The surface covered by this nanobody on its target, an NmrA-like family protein from Streptomyces, was made of helices and nearby loops, with charged residues scattered among nonpolar and aromatic ones. All structures and binding effects described here were computed, and none was measured.

Target sequence: MLRPSSFAANSLGWAAAVRAGEPVPNLTGDGASGVIDPHDIAEVAVAALLDAGHGGRTYTLTGPEAISVPGQAAVLAAVLGRPVGTRDLTPDEARTFLRTVWGFDDTRADHALAGMRYVRDGGNALVTEDVPRVLGRPARSFRQWAEDHQGAFRAA

Starting nanobody: QVKLEESGGGSVQTGGSLRLTCAASGRTDGILLIGWFRQAPGKEREFVSGIIWGNGRKGYADSVKGRFTISRDNAKNTVDLQMNSLKPEDTAIYYCAAIALSRGVNIYELDAYWGQGTQVTVSS

Modelled complex:
């Protein structure tokens, strides 16, 4: 079983704000996550499918460091060569954002808010060695992911 | 949503060849991995081969290594499985499968998608 942490690709939801020079909405305060590059998820999945010894095991897949939304914004700023700010949302603002910008119904918004509170409270700050153990190389960092995807954050 | 359609199945004699094609359509920009599984009568579905979309790395089950080749065509969003030196043991329904990120905003989900399957029959 593969249990990935927060996806680096989730930051693509900020692309329009970053291109416009507007602050990134922050729903998780200073809470950090072991943000994972989806590429590493695919690599681990293939390794697990090819090796019968992986059957029945649970892997917790993280990047190499716990990083917060402000930390990710700082990385994007460095990669893009320009400021990337954040704006902390109140719980009411976060619910409105999930409902109106992401289009979640009430049930999905409630689930997402609970997950964001878990992250805000430090519950998702875990970093594991499962990616490097399976792949024989370091997990890809958020900075590496951002360098590969920087085009999404630049004006056309 | 990713939609997968297989083609190229059929009947051949031992030692023959077939080429299966999986065509991916819909929201294909989130695909991380496309692969082939097969299921023989009375057996569990088993992994055959896969290709990682981002870098083209390929994997093969030991039972098909050296005989089967997976390849992709980025322009057509297709993945082919060239099956050579076929044996009666290769008889199965072959399924194309993909692992993809299903939402393009702040909350991605990792989903699996399956084709309908195509029959491959290898006679003695």
């Amino acid at each position: 079983m593969l249990r990935p942490s927060s996806f680096a690709a989730n930051s693509l939801g900020w692309a329009a704000a970053v291109r416009a020079g507007e602050p990134v909405p922050n729903l998780t305060g200073d809470g950090a996550s072991g943000v994972i590059d989806p590429h590493d998820i695919a690599e681990v999945a293939v390794a697990a499918l090819l090796d019968a010894g992986h059957g029945g095991r649970t892997y917790t897949l993280t990047g190499p460091e716990a990083i917060s939304v402000p930390g990710q914004a700082a990385v994007l700023a460095a990669v893009l060569g320009r400021p990337v700010g954040t704006r902390d949302l109140t719980p009411d603002e976060a619910r409105t954002f999930l409902r109106t910008v992401w289009g979640f119904d009430d049930t999905r918004a409630d689930h997402a808010l609970a997950g964001m509170r878990y992250v805000r409270d430090g519950g998702n700050a875990l970093v594991t060695e499962d990616v490097p153990r399976v792949l024989g190389r370091p997990a890809r960092s958020f900075r590496q992911w951002a360098e590969d995807h920087q085009g999404a954050f630049r004006a056309a | 949503q990713v939609k997968l359609e297989e083609s190229g199945g059929g009947s051949v004699q031992t030692g023959g060849s077939l080429r299966l094609t999986c065509a991916a359509s819909g929201r294909t920009d989130g695909i991380l991995l496309i692969g082939w599984f097969r299921q023989a009568p009375g057996k569990e579905r088993e992994f055959v081969s896969g290709i990682i979309w981002g870098n083209g790395r390929k994997g093969y089950a030991d039972s098909v290594k050296g005989r089967f080749t997976i390849s992709r065509d980025n322009a057509k969003n297709t993945v082919d499985l060239q099956m050579n030196s076929l044996k009666p043991e290769d008889t199965a329904i072959y399924y194309c499968a993909a692992i993809a990120l299903s939402r393009g905003v702040n909350i991605y989900e990792l989903d699996a998608y399956w084709g309908q399957g195509t029959q491959v029959t290898v006679s003695s």

Residues were numbered sequentially along each chain, not by an antibody scheme. Every replacement was made in the nanobody, and each mutant was built from and compared with the working design, the best one so far.

## Mutant 1: L110F

In CDR3, L110 rested against target F7. With L110F, predicted binding was weaker. The phenylalanine touched target F7 and I41, while binder L33 traded target V46 for A42. A rigid ring may have been too bulky to fit without displacing its neighbours.

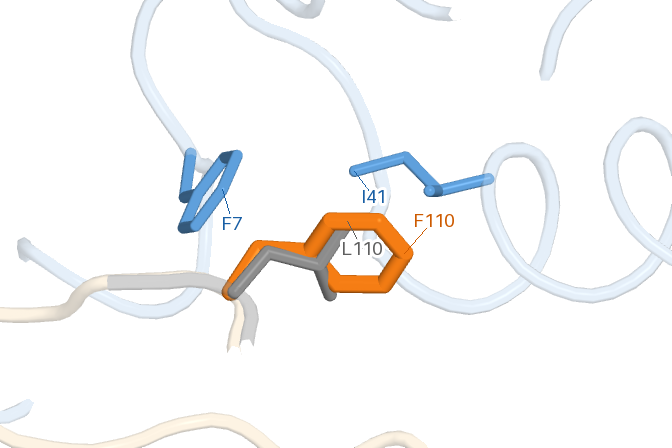
L110F beside target F7 and I41, with the old side chain gray, the new one orange and target residues blue. Here and below, any dashes link polar atoms that lie close in one sampled model; the text goes by what most predictions agree on, which may be fewer bonds.

## Mutant 2: I52M

I52, in CDR2, lay against target A42, E43 and V46. The I52M mutant was expected to be a much weaker binder, and no reliable pose emerged. This helical surface may suit a compact, branched side chain better than a long, flexible one.

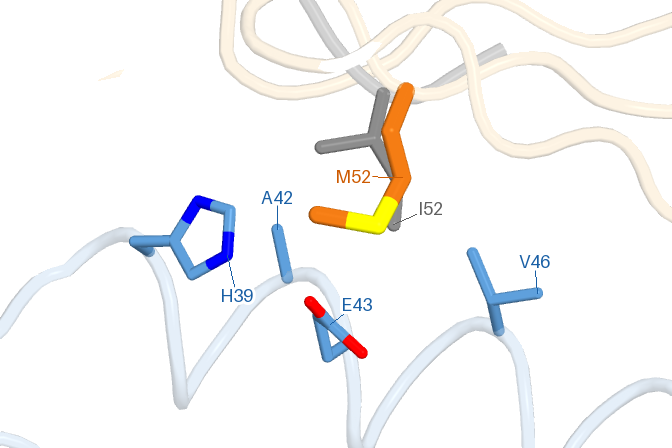
I52M with target H39, A42, E43 and V46.

## Mutant 3: L32P+L110E

L32P+L110E replaced the CDR1 leucine touching target P38 and the CDR3 leucine touching target F7. Predicted binding became far weaker, with no dependable placement of the nanobody. Proline could have distorted CDR1, or glutamate could have put a charge against a nonpolar patch.

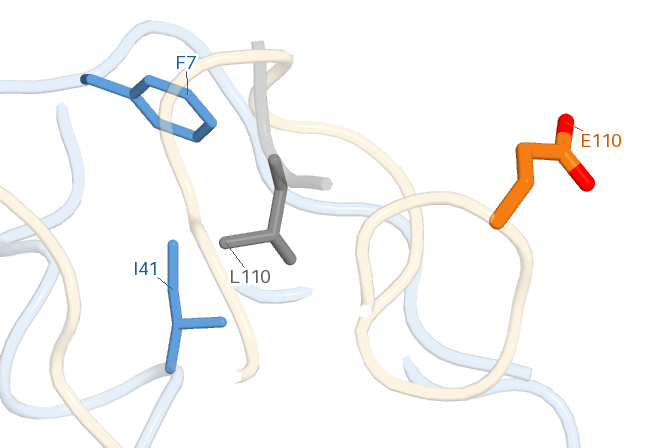
L110E, laid onto the earlier design's pose, with target F7 and I41.

## Mutant 4: L110N

L110N exchanged the leucine on target F7 for a polar residue of similar size. A much weaker binder was predicted, and its pose was uncertain. Burying an amide without hydrogen-bond partners is costly, which suggested that this site needed a nonpolar side chain.

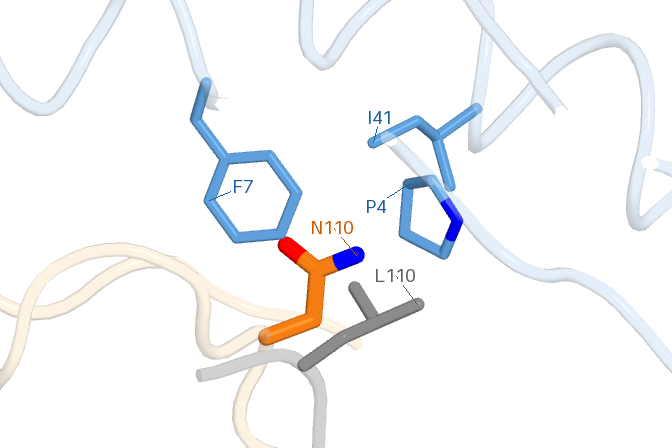
L110N near target P4, F7 and I41.

## Mutant 5: G54K

G54K added a side chain in CDR2, where glycine had made no consistent target contact. Predicted binding was stronger, and the mutant became the working design. The lysine leaned on target H39 and formed a salt bridge with target D148. These additions apparently outweighed the like charge of target R140 nearby.

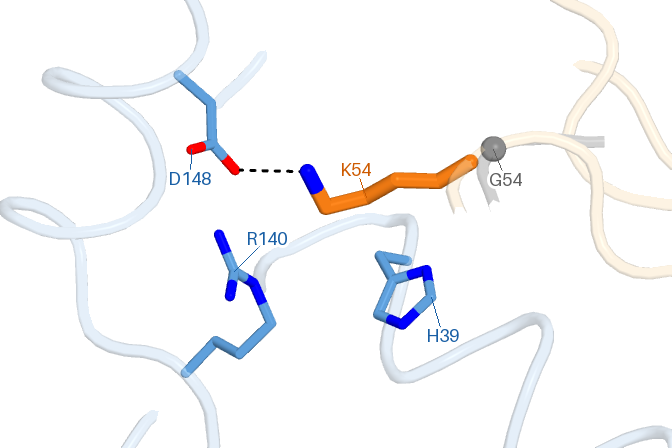
G54K with target H39, R140 and D148.

## Mutant 6: N106S

N106 of CDR3 sat against target W102. After N106S, predicted binding was about the same, so asparagine stayed. Serine preserved the contact and added a hydrogen bond to W102. Such a bond may bring little when it merely replaces one to water.

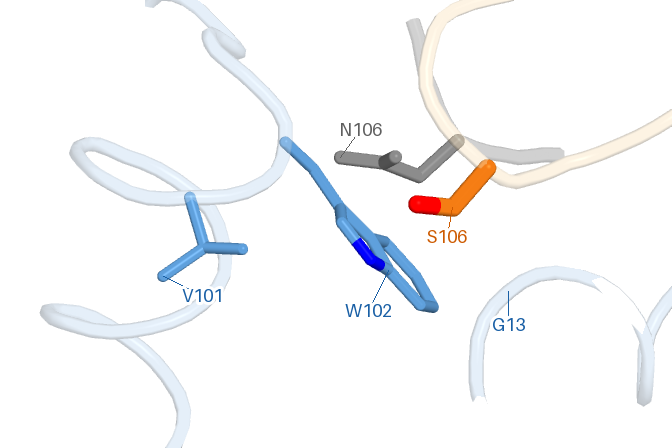
N106S near target G13, V101 and W102.

## Mutant 7: L33R+L110G

L33R+L110G changed the leucines touching target V46 and F7, respectively. This mutant was expected to be a far weaker binder and could not be placed reliably. Either replacement could have been responsible: arginine brought charge to a nonpolar contact, and glycine removed a packing side chain.

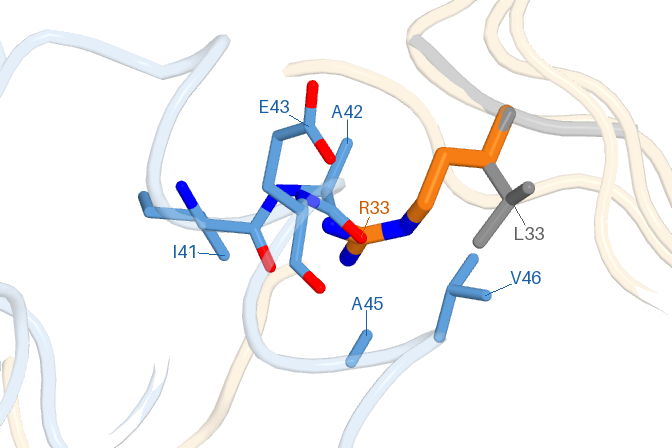
L33R, laid onto the earlier design's pose, with target I41, A42, E43, A45 and V46.

## Mutant 8: L32K+K54R

Before L32K+K54R, L32 touched target P38, and K54 touched target H39 and paired with D148 near R140. The pair of replacements gave weaker predicted binding. Both new residues kept their predecessors' contacts, so the contacts did not explain the loss.

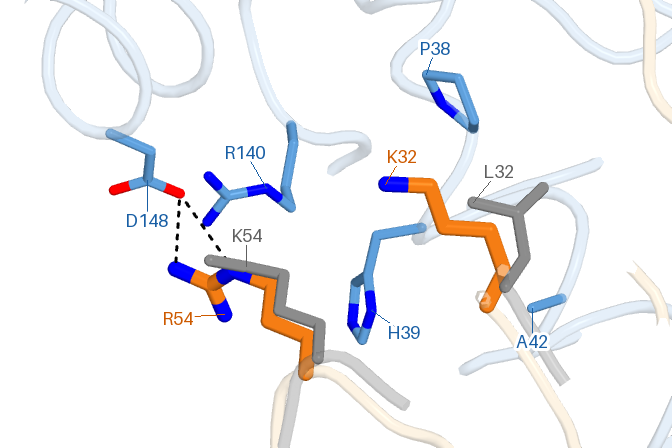
L32K and K54R with target P38, H39, A42, R140 and D148.

## Mutant 9: L32V+R57H

L32V+R57H altered the contact with target P38 and the CDR2 arginine that formed a salt bridge with target E43. Predicted binding was much weaker. Valine met target A42 instead of P38, histidine only grazed E43, and framework F37 lost target L49. Losing the salt bridge was a plausible cause, since histidine is shorter and usually neutral, but valine may have contributed.

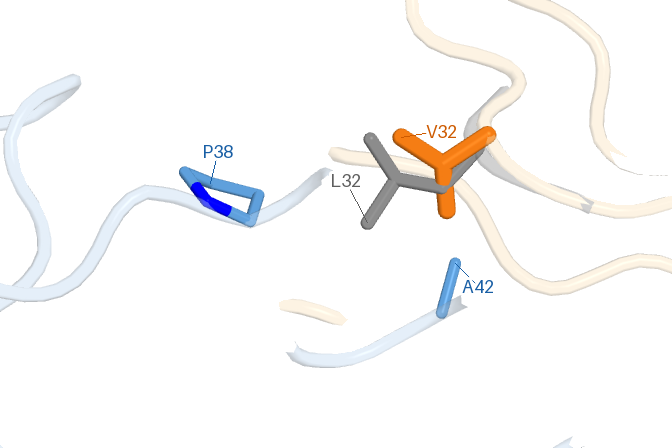
L32V with target P38 and A42.

## Mutant 10: L33F+L110M

In L33F+L110M, the leucines on target V46 and F7 gave way to other nonpolar residues. Predicted binding hardly changed, and neither replacement was kept. F33 still touched V46, while M110 spread across target F7, P38 and I41. Both may have been neutral, or their effects may have cancelled.

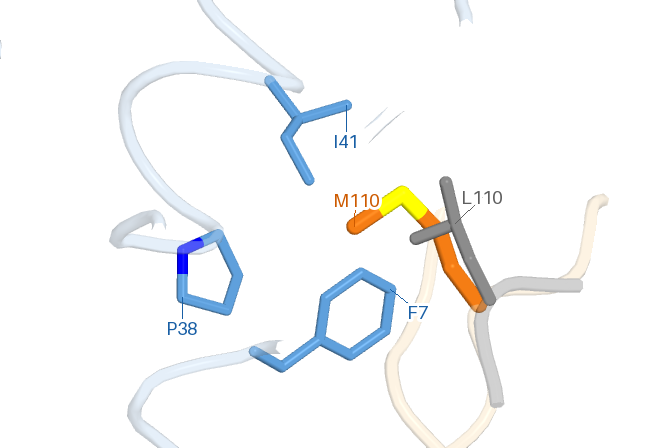
L110M with target F7, P38 and I41.

## Mutant 11: N106G+I107L

N106G+I107L changed adjacent CDR3 residues that both rested on target W102. The mutant was expected to be a stronger binder and was carried forward. G106 only brushed W102, whereas L107 touched both W102 and target N10. Leucine may have fitted better, or glycine may have eased the loop's turn; their effects were not separated.

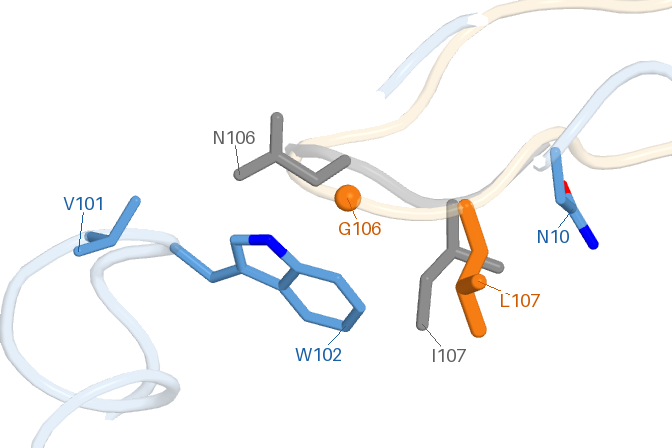
N106G and I107L with target N10, V101 and W102.

## Mutant 12: K54Y+Y108G

K54Y+Y108G replaced the lysine on target H39 and D148, along with a CDR3 tyrosine that touched target A9, N10 and L12 and made a backbone hydrogen bond to N10. Predicted binding was weaker, and the pose shifted. Y54 kept H39 and hydrogen-bonded to target E43, but the salt bridge was gone. G108 merely skimmed target P4 through F7, and binder L107 left N10 and W102. New contacts elsewhere, including binder E109 with target H111, apparently did not compensate.

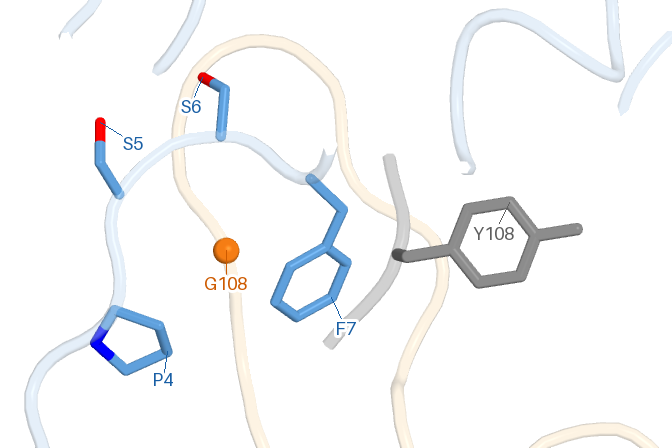
Y108G with target P4, S5, S6 and F7, the old binder laid onto the new pose.

## Mutant 13: I52L

I52L moved the branch point of the side chain lying on target A42, E43 and V46. Predicted binding was essentially unchanged, so isoleucine remained. Leucine kept A42 and E43 but not V46, and binder N55 lost its hydrogen bond to E43. Unlike methionine, another branched residue seemed to fit adequately.

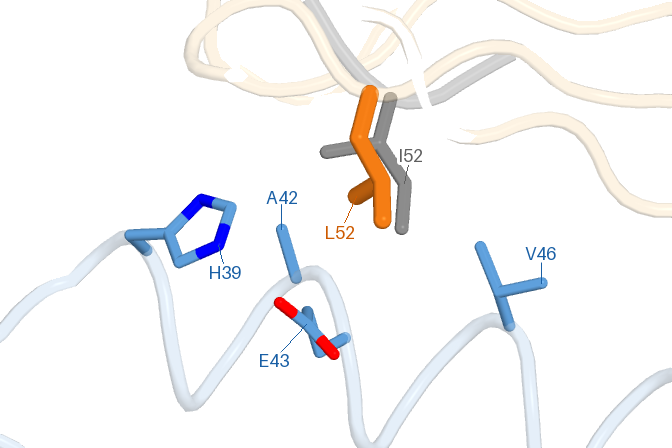
I52L with target H39, A42, E43 and V46.

## Mutant 14: L101V+G106S

In CDR3, L101 touched target F7 and P38, and G106 grazed target W102. L101V+G106S was expected to be a much weaker binder. V101 kept both partners and S106 rested on W102, but binder I52 lost target A42 and binder V105 lost target F104. Serine had been tolerated in mutant 6, which cast suspicion on the shorter valine, although the surrounding loop had since changed.

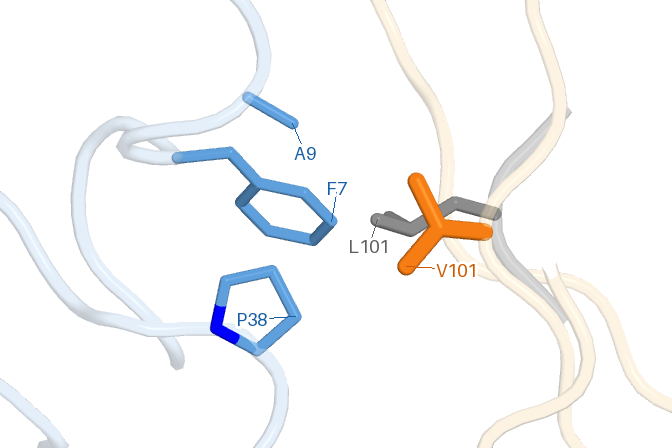
L101V with target F7, A9 and P38.

## Mutant 15: L110P

L110P put a proline in place of the leucine on target F7. Far weaker binding was predicted. Proline still touched F7, but binder L107 lost target N10. The constrained backbone probably reshaped CDR3, showing that nonpolar character alone was unlikely to be enough here.

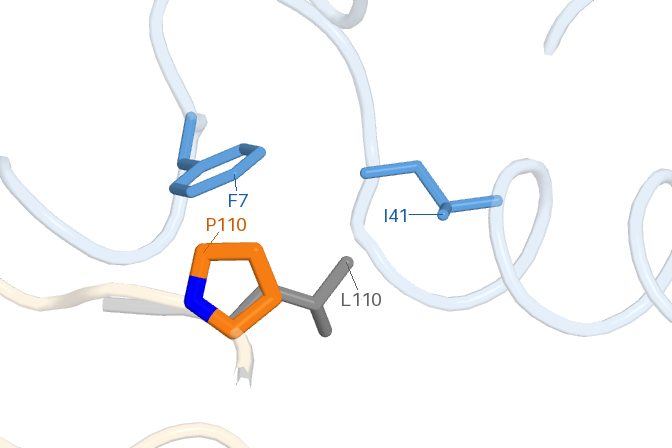
L110P with target F7 and I41.

## Mutant 16: I52L+G59A

I52L+G59A changed the isoleucine on target A42, E43 and V46 and a CDR2 glycine that lightly touched target V46 and L50. Predicted binding was stronger, making this the working design. L52 lay on A42 and E43, and A59 remained at the margin. Because I52L alone had been neutral, the gain pointed to G59A, by itself or together with leucine. The contacts did not explain it, though alanine may have steadied the backbone.

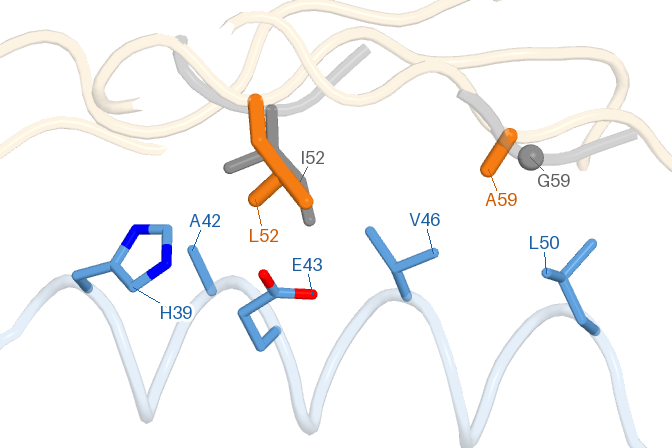
I52L and G59A with target H39, A42, E43, V46 and L50.

## Mutant 17: I99L+L110M

I99 in CDR3 scarcely reached target A45, while L110 now touched target F7 and I41. I99L+L110M was expected to be a stronger binder, and both replacements were kept. L99 settled on target A42, and M110 added target P38 to its partners. Fuller nonpolar packing was the likely reason, but neither replacement was tested alone.

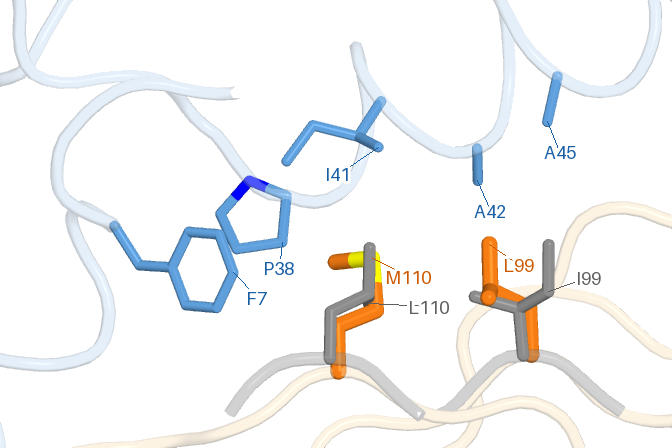
I99L and L110M with target F7, P38, I41, A42 and A45.

## Mutant 18: N55Q+E109Y

By this point, N55 only brushed target H39 and E43, and E109 only brushed target F7. With N55Q+E109Y, predicted binding was weaker. Q55 made no lasting contact, Y109 stayed peripheral, and binder L52 traded target H39 for V46. These small changes did not clearly account for the loss.

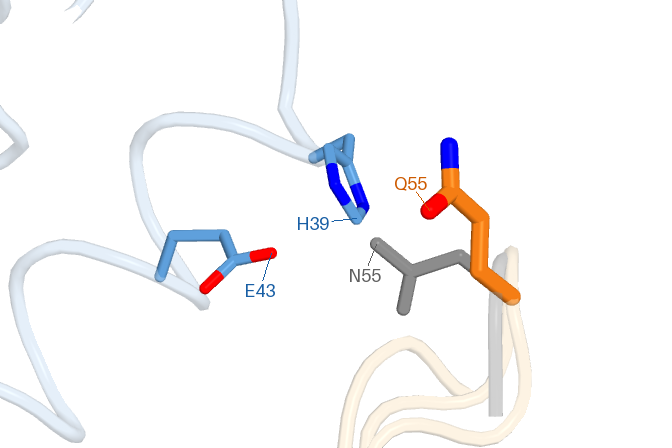
N55Q with target H39 and E43.

## The resulting design

Mutant 17 was the best overall, carrying I52L+G54K+G59A+I99L+N106G+I107L+L110M. It was expected to be a much stronger binder than the starting nanobody, and its interface was modelled with confidence.

Final nanobody: QVKLEESGGGSVQTGGSLRLTCAASGRTDGILLIGWFRQAPGKEREFVSGILWKNGRKAYADSVKGRFTISRDNAKNTVDLQMNSLKPEDTAIYYCAALALSRGVGLYEMDAYWGQGTQVTVSS

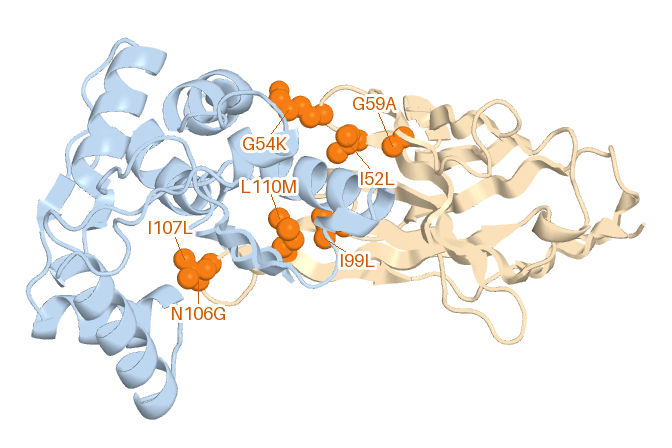
The final complex, with the target pale blue, the binder pale orange and side chains that differ from the start as orange spheres.

## What the target wants

The predictions favored nonpolar packing across most of the site. Target F7, P38 and I41 were covered by binder L32, L101 and M110, and position 110 suited a flexible, medium-sized nonpolar side chain such as leucine or methionine. Along target A42 to L50, binder L33, L52, L99 and framework F37 and F47 supplied the packing, with position 52 preferring a branched residue. Binder V105, L107 and Y108 spanned target W102, F104 and the helix around N10, while small residues at 59 and 106 accompanied gains.

Positive charge was favored where it met an acid: binder K54 with target D148, and binder R57 with target E43. The predictions argued against phenylalanine, asparagine or proline at 110 and methionine at 52. With less certainty, because these changes came in pairs, they also discouraged putting charge at 32, 33 or 110, shortening L101, stripping the side chain from 108 or 110, and giving up either salt bridge.